# A helical minibinder against a PilZ domain-containing protein

The starting design is a 66-residue minibinder that lays its second and third helices across the strands of a bacterial PilZ domain-containing protein.

Target: MISLRKSRYRGRVIVGPTHHLLRANRTKSHVGLGEKRRFRRFQAPQNAFALLRGPDGRLGQIIDISRGGLAFRYVGNGGQPKRSFQMDIFLANNGFRLEKVSFRTVSDFEVSKQGLANSVILRRRGVQFDELDQAHVSRLEYFIENYALGAVS

Starting design: MKEILKELKKKAENMSDEEIFYVLMGRVDDYYKENGPSEEDIDDLVKLLMVVYRLIEERERRRRKQ

Computed backbone of the complex, before any changes:
Amino acid sequence: MISLRKSRYRGRVIVGPTHHLLRANRTKSHVGLGEKRRFRRFQAPQNAFALLRGPDGRLGQIIDISRGGLAFRYVGNGGQPKRSFQMDIFLANNGFRLEKVSFRTVSDFEVSKQGLANSVILRRRGVQFDELDQAHVSRLEYFIENYALGAVS
Amino acid sequence: MKEILKELKKKAENMSDEEIFYVLMGRVDDYYKENGPSEEDIDDLVKLLMVVYRLIEERERRRRKQ
Repeated sequence: MISLRKSRYRGRVIVGPTHHLLRANRTKSHVGLGEKRRFRRFQAPQNAFALLRGPDGRLGQIIDISRGGLAFRYVGNGGQPKRSFQMDIFLANNGFRLEKVSFRTVSDFEVSKQGLANSVILRRRGVQFDELDQAHVSRLEYFIENYALGAVS
Repeated sequence: MKEILKELKKKAENMSDEEIFYVLMGRVDDYYKENGPSEEDIDDLVKLLMVVYRLIEERERRRRKQ
């Protein structure tokens, strides 16, 4: 259908959705990191939780959070949740909730064993949020500004 | 969810706050492992966590009061 329209102009072309939607000049402002970490991370308060939605849903305690993602720890005895792609973020003390945040997993590893004979396996999962709509962005930024603790680097 | 709370209340006096949390996480995981939480279950889980957090907060207050 659209064969090679991209070579007509040096810059803006009426091209398909993936043309240069990812602006080249935007990527230059965030150099230096293979992780593409754009946002500072902050320590989460102790009462912050993530609930994974879906068939193998899990409750986790959020460790740190940023505009672009978070990490949480959870009990890994039942294996790693692999069929959850949305989570709820909430505080247990005041009713804050941010529901149905789409994410992808970027890391998941064992961090400790606890209990008698090391019977409880604790795991840490890092996630990146998928594209957030403006309502989600506003709620997430509110959470970070008002409830997150010190920066973790 | 009330059964999870009853279990935690019985055991909590001999547990650290961290132990309470991962017992809670483990019981929630066992409860949902085949089907995941429904919308109704999510609301109930949030309520359970609010109660557990208040329990932990009360324990911390008692331990810090000297």

Binder residues F21, M25, L45, V46 and L49 cover a hydrophobic patch that includes target F49, L51, L59 and F90. Around it, acidic binder side chains pair with target arginines. All structures and binding effects here are computed rather than measured. Residues belong to the binder unless marked as the target's.

## The hydrophobic patch and its borders

Q: Is L49Y predicted to hurt or help binding?

A: It hurts. In helix 3, L49 nestles against target F49, L59 and F90, but the mutant cannot be placed reliably. Tyrosine may be too large or polar for this spot.

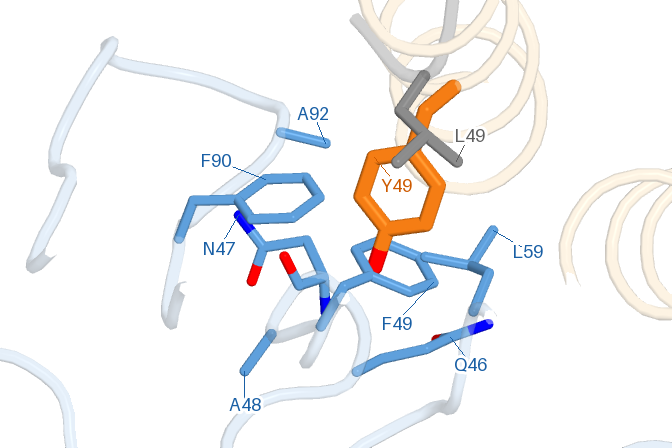
L49Y laid onto the earlier pose near target F49, L59 and F90, with the old side chain gray, the new orange and target residues blue. Each close-up shows one of several predicted models, with close polar atoms joined by dashes; the text follows the consensus of the predictions, so the two can differ.

Q: Plainly, should we expect F21Y with L45E to help or harm binding?

A: Harm. F21 rests on target F49 and Q61, and L45 on target L51 and L59. The mutant's position is uncertain. Burying glutamate's charge is a plausible cost, though neither mutation is tested alone.

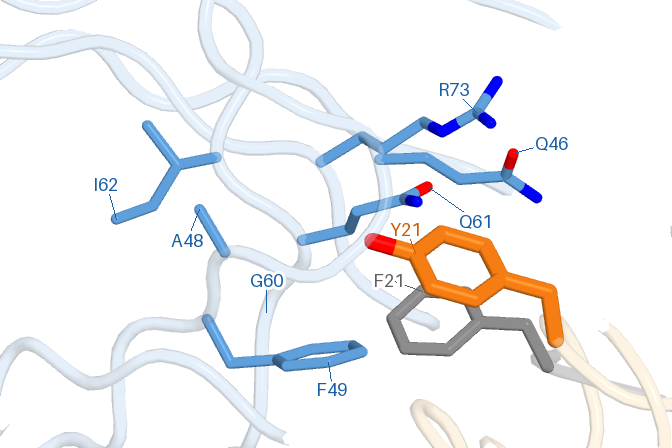
F21Y laid onto the earlier pose, near target F49 and Q61.

Q: Can the mutant with D29A and Y32V out-bind the parent sequence in the prediction?

A: No, it falls short. In helix 2, D29 forms a salt bridge with target R58, while Y32 grazes target P55 and G57. No dependable arrangement emerges, perhaps partly because alanine cannot pair with arginine.

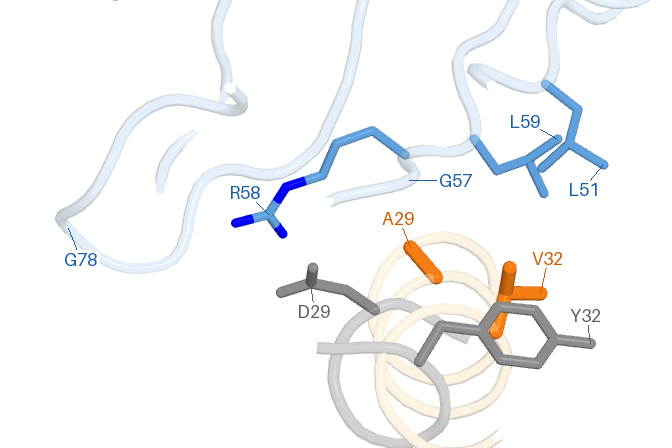
D29A and Y32V near target G57, R58 and L59.

Q: Up, down or flat: predicted binding after L24Y and P37F?

A: Down. L24 lies against target L59, and loop residue P37 skims target L51 and its neighbours. The added rings may crowd the interface, but without a trustworthy pose that remains a guess.

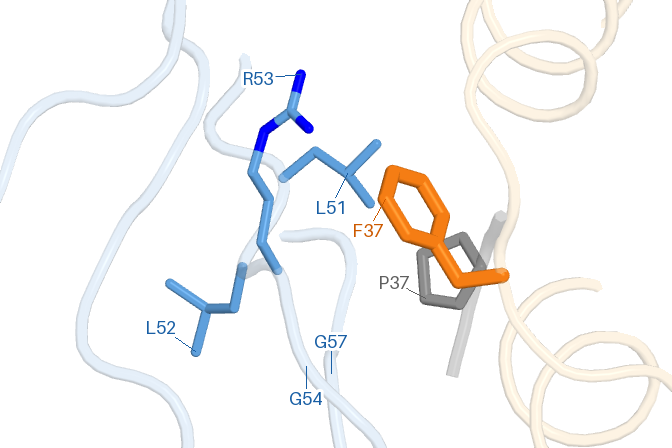
P37F near target L51, L52 and G54.

Q: How does M25L with G36K rate: helpful, hurtful or neutral?

A: Hurtful, by prediction. M25 reaches target L59, Y74 and V75, and G36 brushes target G54 and P55. The mutant finds no clear placement. Branched leucine may fit less well, or the loop may need glycine's flexibility.

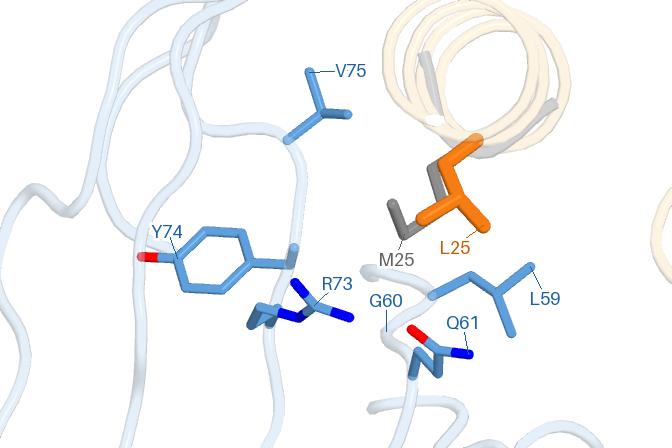
M25L near target L59, Y74 and V75.

## The polar rim and the helix faces

Q: Do E18N and M50D together hurt or help modelled binding?

A: They help, and this mutant becomes the parent sequence. N18 gives up the salt bridge to target R73. Where M50 leaned on target A92, D50 sits against target N93 and hydrogen-bonds to its backbone. Elsewhere, P37 settles onto target L51 while helix 2 sheds some packing. A short polar group may suit the target loop, but the two mutations cannot be separated.

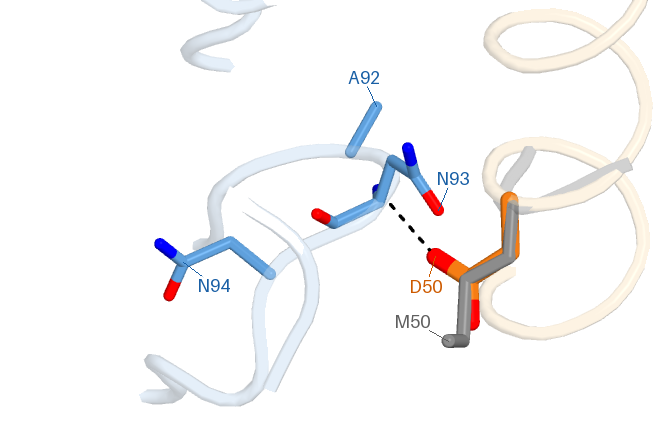
M50D near target A92 and N93, with the old binder laid onto the new pose.

Q: Put simply, do D29E and E39S help or harm predicted binding?

A: They harm it greatly. In the parent sequence, D29 meets target R58 and hydrogen-bonds to the backbone of target L59, while E39 pairs with target R53. The mutant has no convincing pose. Glutamate may overshoot the backbone bond, and serine cannot form a salt bridge.

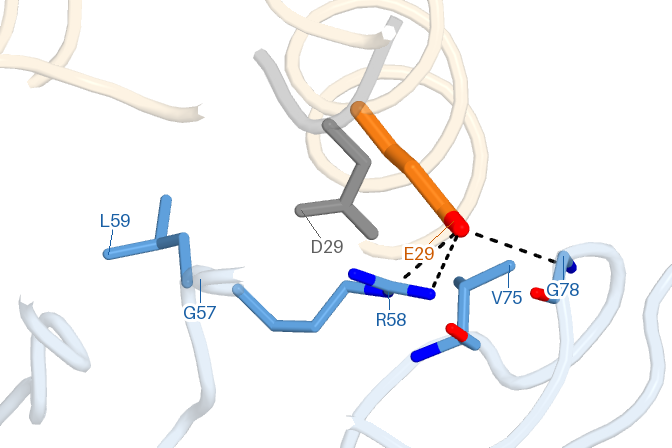
D29E near target R58 and L59.

Q: Is the V46G mutant expected to out-bind the parent sequence?

A: No, it falls far short. V46 presses on target F90, and without it the binder's placement becomes unreliable. Glycine probably leaves a cavity and loosens helix 3.

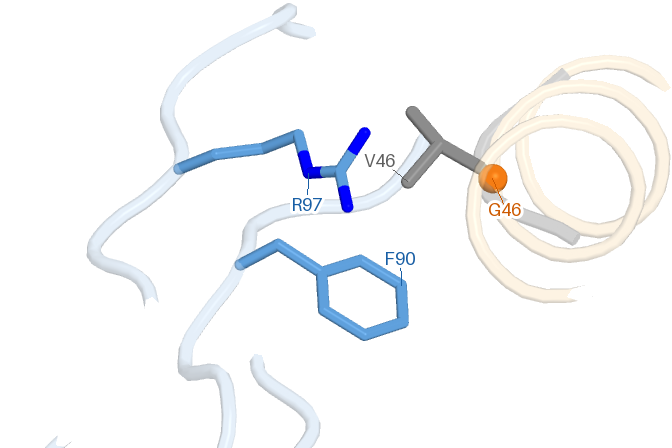
V46G near target F90 and R97.

Q: Does computed binding go up, down or stay flat after K47D?

A: Down. Neither residue at this helix 3 position steadily touches the target, so contacts do not explain the drop. Repulsion from the binder's own D43 and D50 is one possibility.

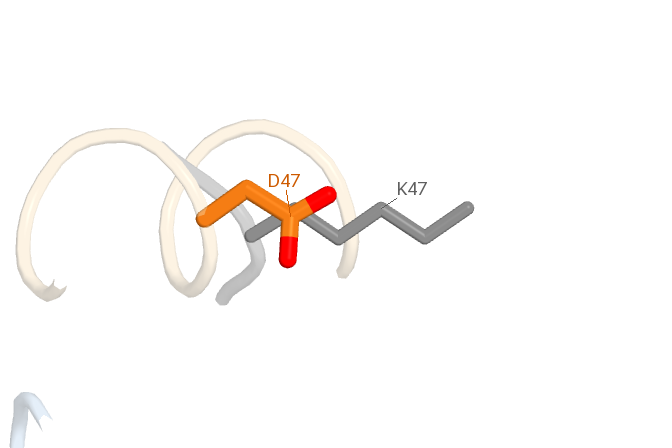
K47D, with no target residue close enough to draw.

Q: How would you rate D17V: helps, hurts or neutral?

A: About neutral in the prediction, so D17 stays. Valine adds packing on target Q46 where aspartate had no lasting partner, but this peripheral contact apparently buys little.

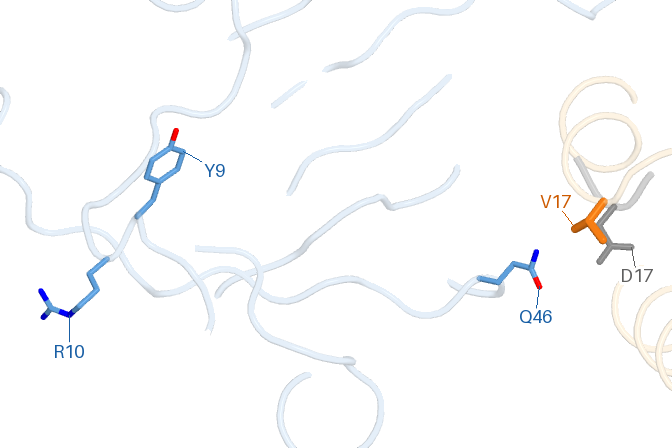
D17V near target Y9, R10 and Q46.

Q: Does L24F hurt or help predicted binding?

A: It hurts. L24 has no steady contact in the current parent sequence. Phenylalanine reaches target L59, but P37 loses its packing on target L51, and D50 on target N93. The larger ring may disturb the fit elsewhere, consistent with the earlier mutant containing L24Y.

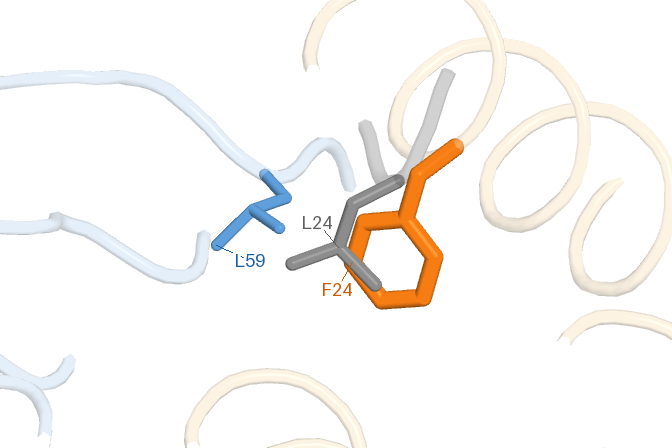
L24F beside target L59.

Q: In plain terms, is E57F expected to help or harm?

A: Harm. Neither side chain holds a target contact, so the interface offers no explanation. An exposed aromatic ring may simply suit helix 3 less well than glutamate.

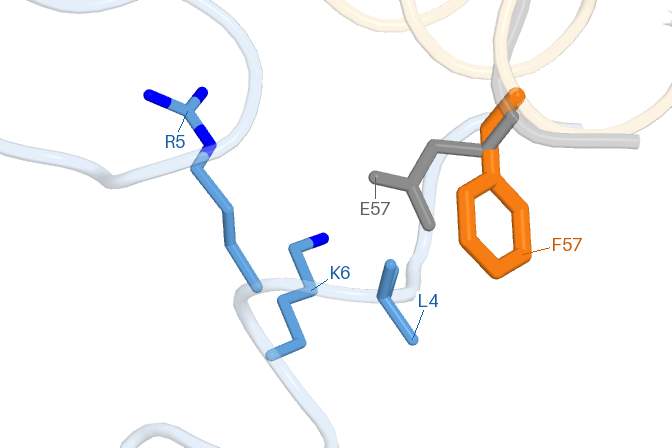
E57F near target L4, R5 and K6.

Q: Can the D50E mutant out-bind the parent sequence, as modelled?

A: No, it falls short. Glutamate still touches target N93 but loses the hydrogen bond to its backbone, and new packing between M25 and target V75 does not make up the difference. The charge is unchanged, so length seems to matter.

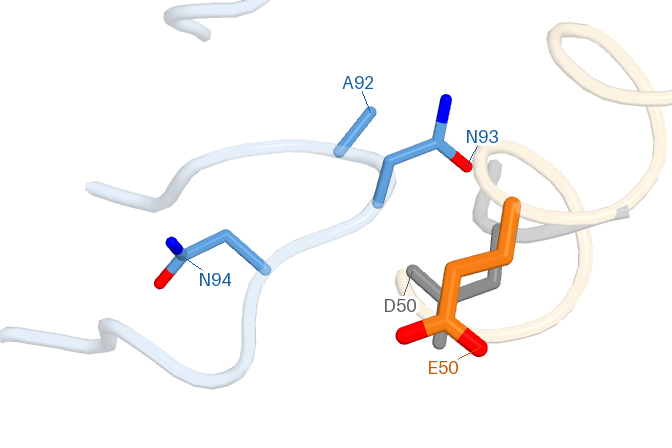
D50E near target A92, N93 and N94.

## The connecting loop and the outer aromatics

Q: Up, down or flat: computed binding after P37M?

A: Far up, and the mutation is carried forward. Methionine itself only grazes target L51, where proline packed. The binder shifts, however, and Y32 now rests on target L51 and hydrogen-bonds to the backbones of target L52 and G54. Replacing rigid proline may free the loop to allow this seating.

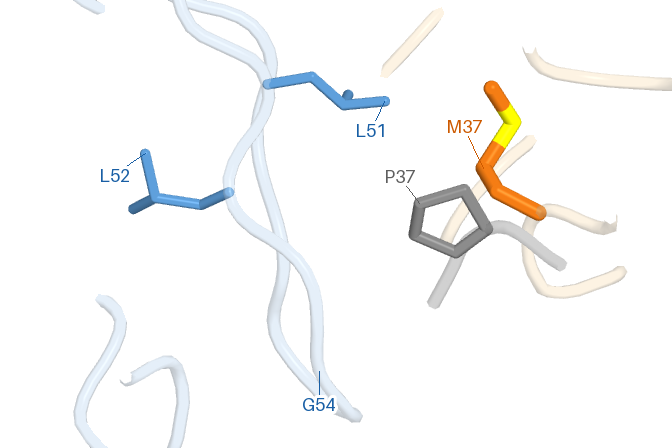
P37M near target L51, L52 and G54.

Q: Does Y32F with K33A rate as helpful, hurtful or neutral?

A: Helpful, by prediction, and both join the parent sequence. F32 keeps target L51 but loses tyrosine's backbone bonds and its packing on target G57. M37 now lies against target L51 and R53, and F21 reaches target Q46. Position 33 has no steady contact either way. Closer loop packing or alanine's preference for helices could contribute.

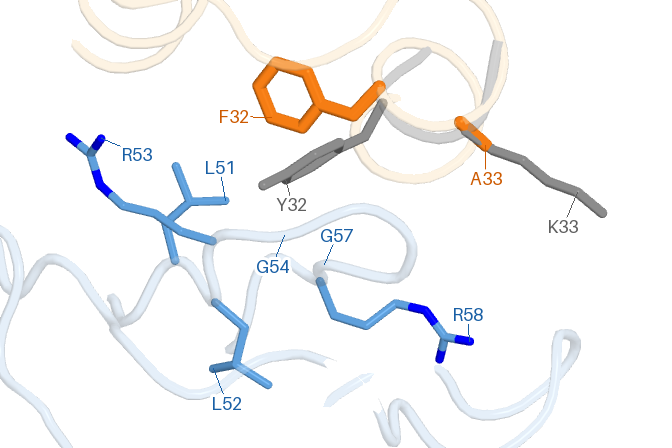
Y32F and K33A near target L51, R53 and G57.

Q: Are Y22I and Y53N predicted to hurt or help binding?

A: They help, and both are kept. I22 retains target L122 but releases target Q114, while N53 retains target A92 and N93 but releases target N47. N18 gains a hydrogen bond to target R73, F21 regains target Q61, and I42 reaches target F90. Other contacts lapse, including E39's salt bridge to target K100 and L49's packing on target L59. Smaller edge residues may let the helices settle better, though neither mutation can claim the credit alone.

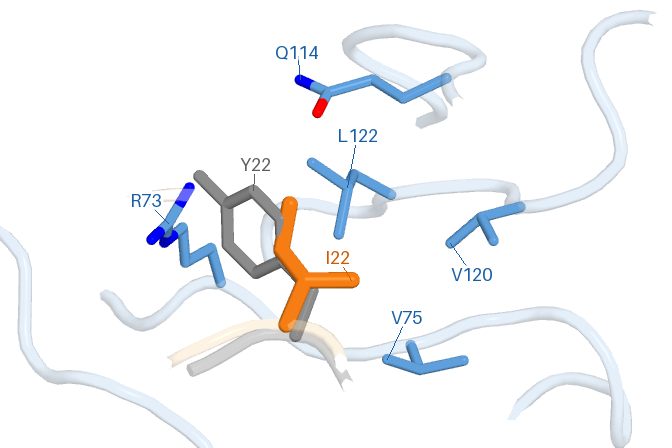
Y22I near target Q114, V120 and L122.

## The whole interface

The best design carries E18N, Y22I, Y32F, K33A, P37M, M50D and Y53N. It is predicted to bind far better than the start, with a confidently modelled interface.

Final design: MKEILKELKKKAENMSDNEIFIVLMGRVDDYFAENGMSEEDIDDLVKLLDVVNRLIEERERRRRKQ

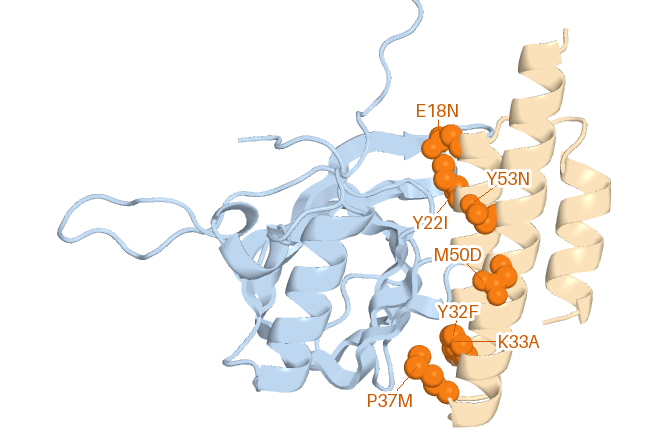
The final complex, with the target pale blue, the binder pale orange and side chains that differ from the start as orange spheres.

The predictions favor a hydrophobic centre, with F21, M25, V28, I42, L45, V46 and L49 covering target F49, L51, L59 and F90. Beside it, they favor an aromatic ring at 32 and methionine at 37, both against target L51.

At the rim, they favor polar groups of suitable reach: aspartate at 50 for the backbone of target N93, aspartate at 29 for that of target L59, and acids at 39 and 43 for target R53 and R97. Smaller residues do better than tyrosines at 22 and 53, at least as a pair.

They disfavor glycine at 46, tyrosine at 49, aromatic bulk at 24, glutamate at 50 and probably a buried charge at 45. Aspartate at 47 and phenylalanine at 57 also lower predicted binding, so even positions without steady target contacts need care.